Interviewer: A cysteine sits among leucines on one helix of our target, a bacterial LacI/GalR-like sensor domain-containing protein. The target sequence is: MFTPHPLHDVDHEHLIYHSTQRFLEAGHRRIAIMNPPEFLNYTGLRLRGYRRVFADAGLQVDPDLIHNSALSFETGCESMNRFLKLDSPPTAFIAPGVSSALGMLNALQNANLQLGVDVGLIAFEGTRFLGFNSPGISAYHASLEEAGEQLCSLLLRRLGGEPAMALQRVKNAEYRDRGSG

The starting minibinder, 63 residues long, is: HYKDIKYYIDKDTGNLVASAIDKETGITYRAVLELPDPDSGQYSGPVIIYAINPDGDERLYNP

How does it sit?

Designer: Its strands cover the target helix around that cysteine, C152, and one runs alongside target P6 to D9. Every structure and binding outcome here comes from a prediction model, not from measurement.

Interviewer: Binder N62 only grazes target P4, H5 and R158. What's N62R likely to do to binding?

Designer: Likely nothing. The arginine finds no steady partner, and binder P63 loses its backbone hydrogen bond to target R158. The parent sequence, our best so far, stays.

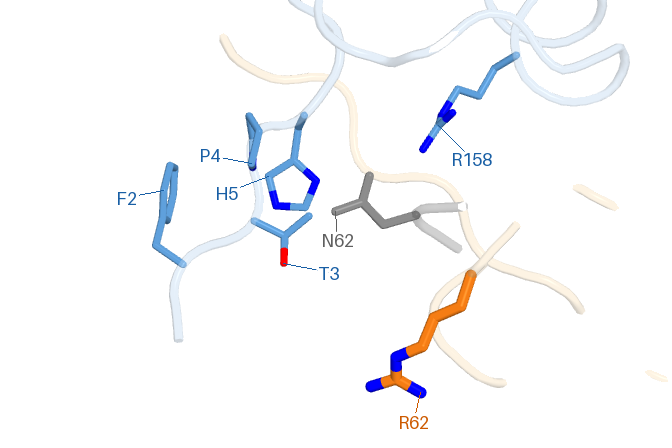
N62R near target P4, H5 and R158, with the old side chain gray, the new one orange and target residues blue. These views use one predicted model apiece and draw its polar contacts as dashes; a bond that most other predictions lack is treated as absent in the text.

Interviewer: Binder Y29 touches target L159, A31 touches L151 and L155, and L33 touches H8 and L151. What do Y29T, A31M and L33E together do to the complex's strength?

Designer: They are predicted to weaken it greatly. All three still make contact, and the glutamate hydrogen-bonds to target H8. A charge beside target L151 or crowding by methionine could be costly, but neither is tested alone.

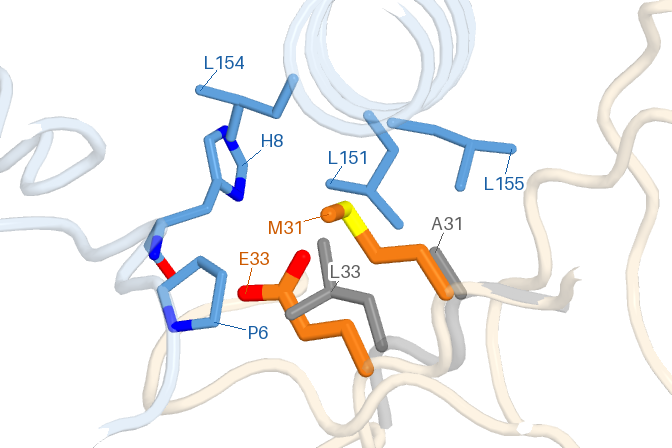
A31M and L33E with target P6, H8, L151, L154 and L155.

Interviewer: Binder G41 skims target G126, I48 rests on H5, and I49 on L155 and R158. Is the G41I, I48T, I49P mutant better, worse or a tie?

Designer: A predicted tie, so it isn't kept. Binder I41 reaches target G126 and L144, while positions 48 and 49 lose steady contact. Gains and losses may cancel.

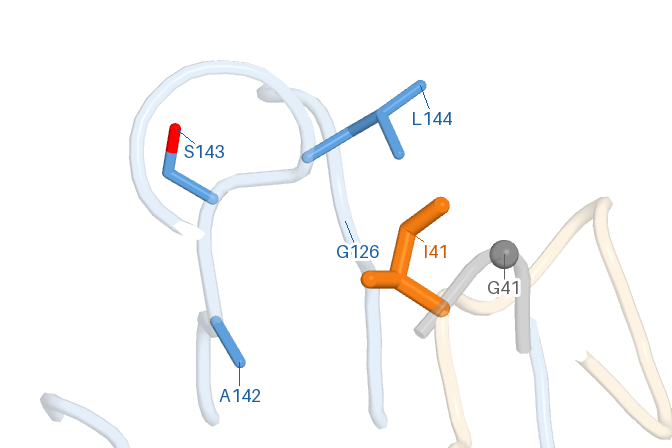
G41I with target G126, A142, S143 and L144.

Interviewer: Take binder Y29, on target L159, by itself. True or false: Y29Q changes binding very little.

Designer: False; predicted binding deteriorates sharply, and no reliable pose emerges. Glutamine probably cannot replace the broad ring as a cover for the target's leucine, though the tyrosine may also support the binder's fold.

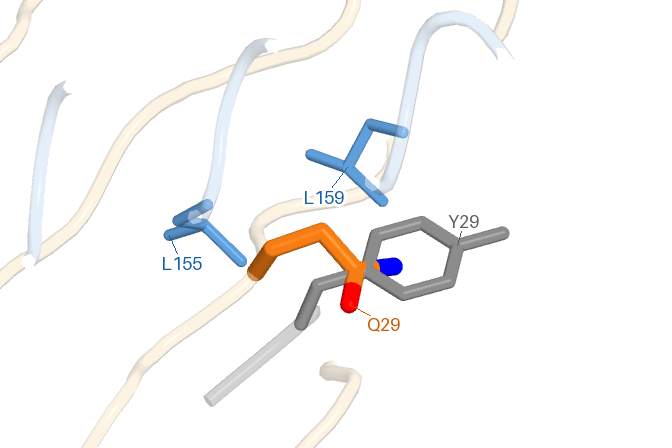
Y29Q with target L155 and L159.

Interviewer: Binder Y43 lies against target L144. Is complex formation favoured or disfavoured by Y43E?

Designer: Favoured, in the prediction, and this becomes the parent sequence. The glutamate forms a salt bridge with target K171, hydrogen-bonds to H8 and makes backbone hydrogen bonds with V10 and H12. Binder L35 now touches target L144. Anchoring the loop in this polar patch probably explains the gain.

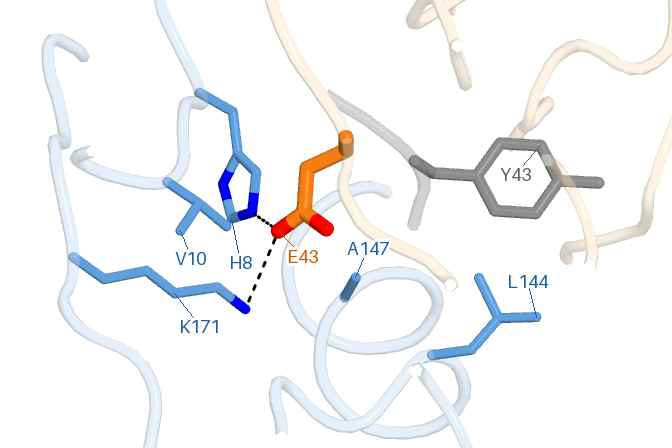
Y43E with target H8, V10, L144, A147 and K171.

Interviewer: Binder Y7 covers target G148, E149 and C152, L35 touches L144, and S44 brushes H8 and D9. What consequence do Y7D, L35K and S44T have?

Designer: Modelled binding becomes weaker. The threonine hydrogen-bonds to target H8's backbone, but the lysine has no steady contact and the aspartate loses target E149. Like charges may repel there, though the blame could be shared.

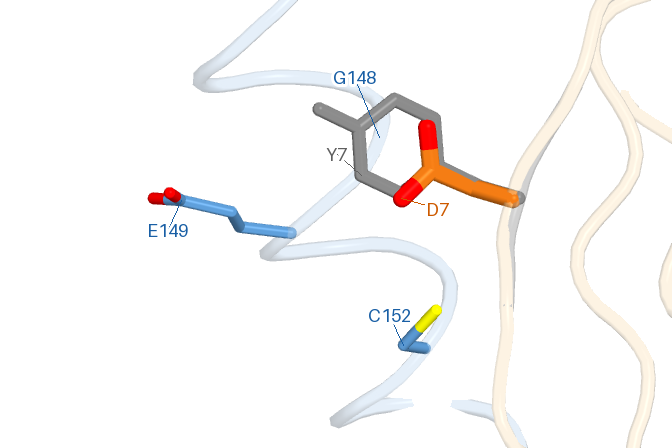
Y7D with target G148, E149 and C152, the old binder laid onto the new pose.

Interviewer: Binder L60 leans on target H5. What's L60K likely to do?

Designer: Likely nothing, so the parent sequence stands. The lysine lets go of that histidine, suggesting the contact contributes little.

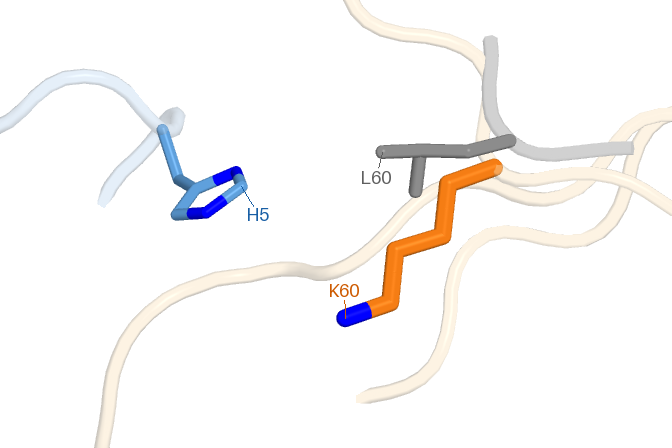
L60K beside target H5.

Interviewer: Binder Y2 touches target L156 and L159, P36 touches target Y42, and binder Q42 touches target H12, Y42 and F124. What do Y2S, P36D and Q42N do to the complex?

Designer: They strengthen it in the model, and all three join the parent sequence. The serine makes no steady contact. Binder D36 and N42 both hydrogen-bond to target Y42, and D36 also meets target L40. Short polar side chains plausibly suit that tyrosine, but no single edit can take the credit.

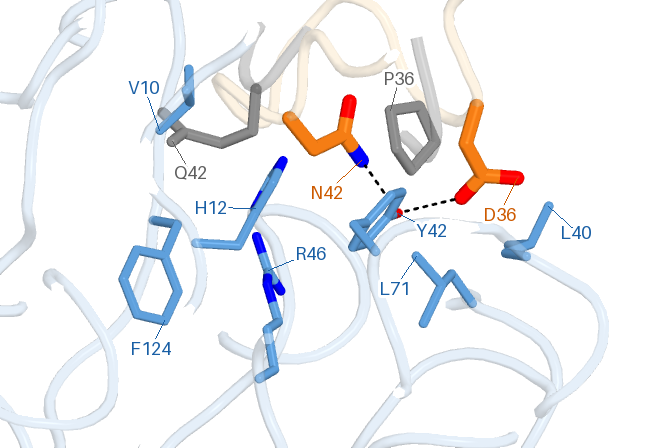
Q42N and P36D with target H12, L40, Y42 and F124.

Interviewer: Binder K6 grazes target C152, L16 sits on A147, G148 and L151, and Y61 on L159. How would you tag the K6N, L16M, Y61N mutant?

Designer: Much worse, by prediction. The binder shifts, the methionine only skims target L151, and N61 leaves target L159. Binder I5 and Y7 lose helix contacts too, so disrupted hydrophobic packing is a plausible cause.

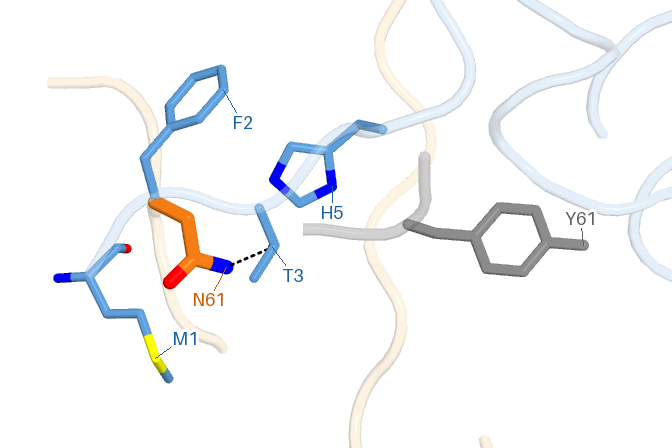
Y61N with target M1, F2, T3 and H5, the old binder laid onto the new pose.

Interviewer: Binder V17 brushes target L151, Y29 now covers L155 and L159, and S44 hydrogen-bonds to D9 and touches target Y42. True or false: V17P, Y29I and S44R change little.

Designer: False; expected binding deteriorates severely, with no dependable pose to inspect. Proline removes a backbone hydrogen-bond donor from a strand, position 29 loses its ring, and arginine adds bulk. Any could contribute.

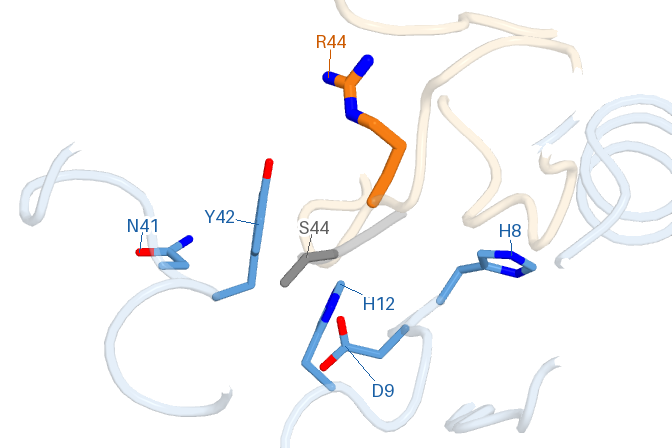
S44R with target H8, D9, H12, N41 and Y42, the mutant laid onto the earlier pose.

Interviewer: Binder Y7 lies over target G148, E149 and C152, G41 grazes V10 and G126, and N42 bonds to target Y42. Do Y7W, G41D and N42D favour the complex?

Designer: They are predicted to disfavour it. The pose moves, with tryptophan reaching target L144 and E145 and binder D41 touching target L40. Both hydrogen bonds from binder positions 36 and 42 to target Y42 vanish, perhaps because the loop grows too acidic or the larger ring displaces the binder.

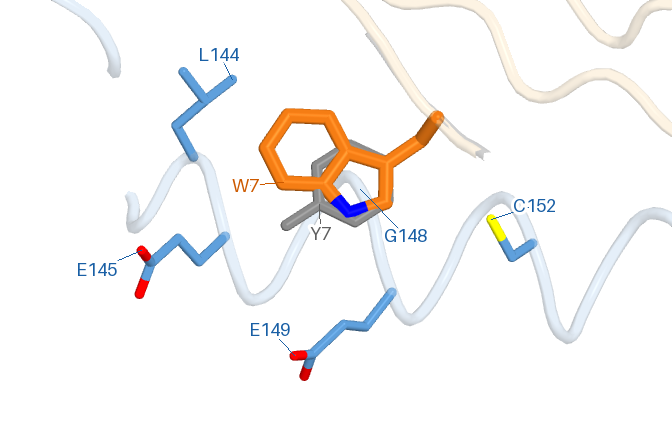
Y7W with target L144, E145, G148, E149 and C152, the old binder laid onto the new pose.

Interviewer: What consequence does Y7F alone have, on that same patch?

Designer: Computed binding becomes weaker. Phenylalanine touches the same three target residues, yet the pose shifts and binder D36 leaves target L40 and Y42. Tyrosine's particular size and polarity seem to matter, though the contacts don't show why.

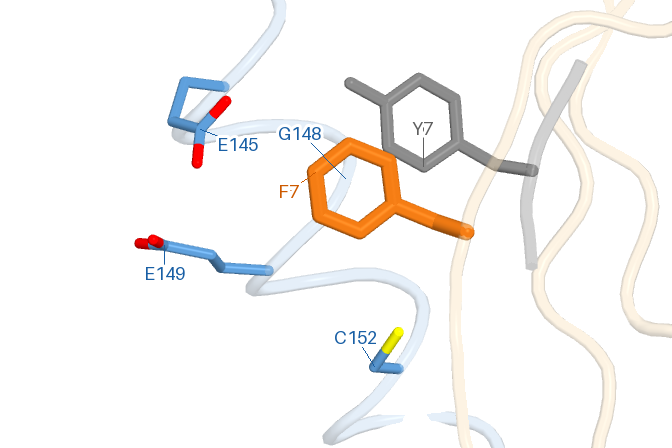
Y7F with target E145, G148, E149 and C152.

Interviewer: Binder L35 now only brushes target L144, E43 bridges to K171, and V47 packs against P6, L151 and L154. What are L35V, E43I and V47M likely to do?

Designer: Likely diminish binding. The valine has no steady partner, while methionine keeps position 47's contacts and adds target L155. Isoleucine loses the salt bridge and backbone bonds at position 43, making it my main suspect, though it isn't isolated.

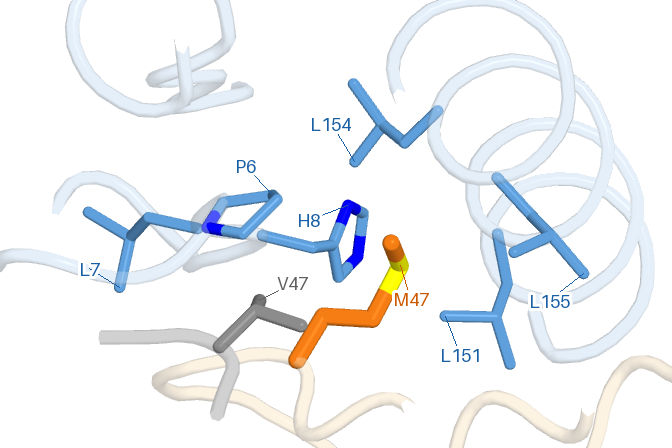
V47M with target P6, H8, L151, L154 and L155.

Interviewer: Binder Y7 and Y29 lie on the target helix, and G45 makes backbone hydrogen bonds to target H8 and D9. What do Y7F, Y29F and G45V do to the complex?

Designer: They weaken it greatly in the prediction. Both rings keep their partners, but the pose shifts and valine loses the backbone bonds. The drop exceeds that for Y7F alone, so the other edits probably add harm, perhaps because the strand pairing has little room for a branched side chain.

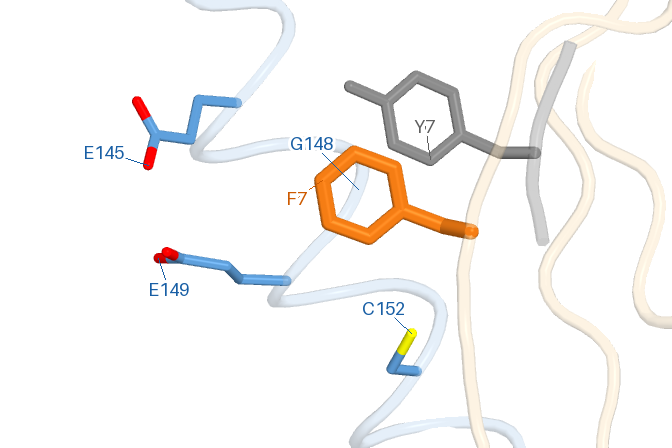
Y7F with target E145, G148, E149 and C152.

Interviewer: Binder I21 has no steady target contact. Is I21V better, worse or a tie?

Designer: Worse, as modelled. Valine makes no steady contact either, and a few contacts change elsewhere without clearly explaining the result. Packing within the binder might be responsible.

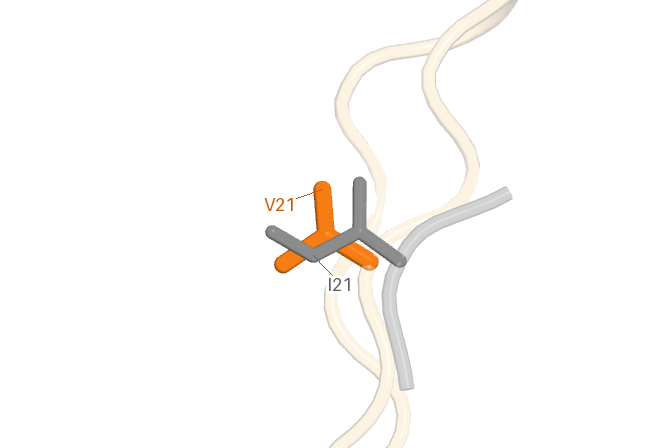
I21V, with no target residue close enough to be drawn.

Interviewer: Binder K3 touches target L159, A31 touches L151 and L155, and E43 pairs with K171. True or false: K3Y, A31I and E43Y change binding very little.

Designer: False; predicted binding falls steeply. Binder Y3 adds target L156, and I31 keeps the same partners. The restored Y43 turns to target T127 and L144, giving up the salt bridge. That fits the earlier gain from glutamate, although extra bulk at position 31 may also hurt.

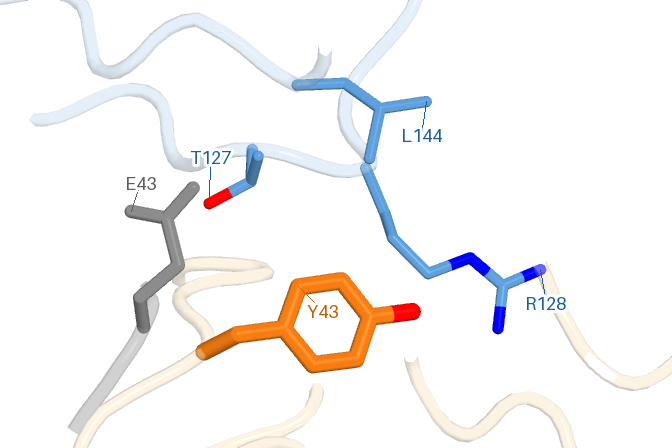
E43Y with target T127, R128 and L144, the old binder laid onto the new pose.

Interviewer: Which design comes out best overall?

Designer: The one carrying Y2S, P36D, Q42N and Y43E. It is predicted to bind far better than the start, with a confidently modelled interface. Its sequence is: HSKDIKYYIDKDTGNLVASAIDKETGITYRAVLELDDPDSGNESGPVIIYAINPDGDERLYNP

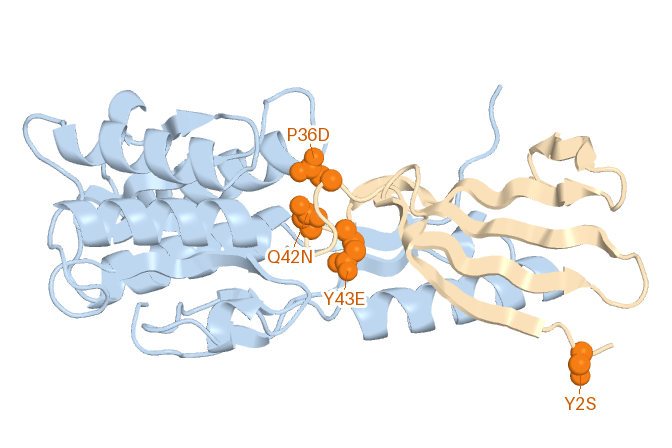
The final complex, target pale blue and binder pale orange, with side chains that differ from the start as orange spheres.

Interviewer: So what does this target want from a binder?

Designer: The predictions favour a hydrophobic face against the target helix from G148 to L159, supplied by binder I5, L16, A18, A31, L33 and V47, with tyrosines at 7 and 29. They favour binder G45 and V47 pairing through the backbone with target H8 and P6. In the loop, they favour glutamate at 43 for target K171 and, less certainly, short polar side chains at 36 and 42 for target Y42. Binder positions 60 and 62 look tolerant.

They argue against replacing either tyrosine or shortening binder I21. On evidence from combined edits only, they also discourage bulk at 31 or 45, charge at 33, more acid at 41 and 42, and proline at 17.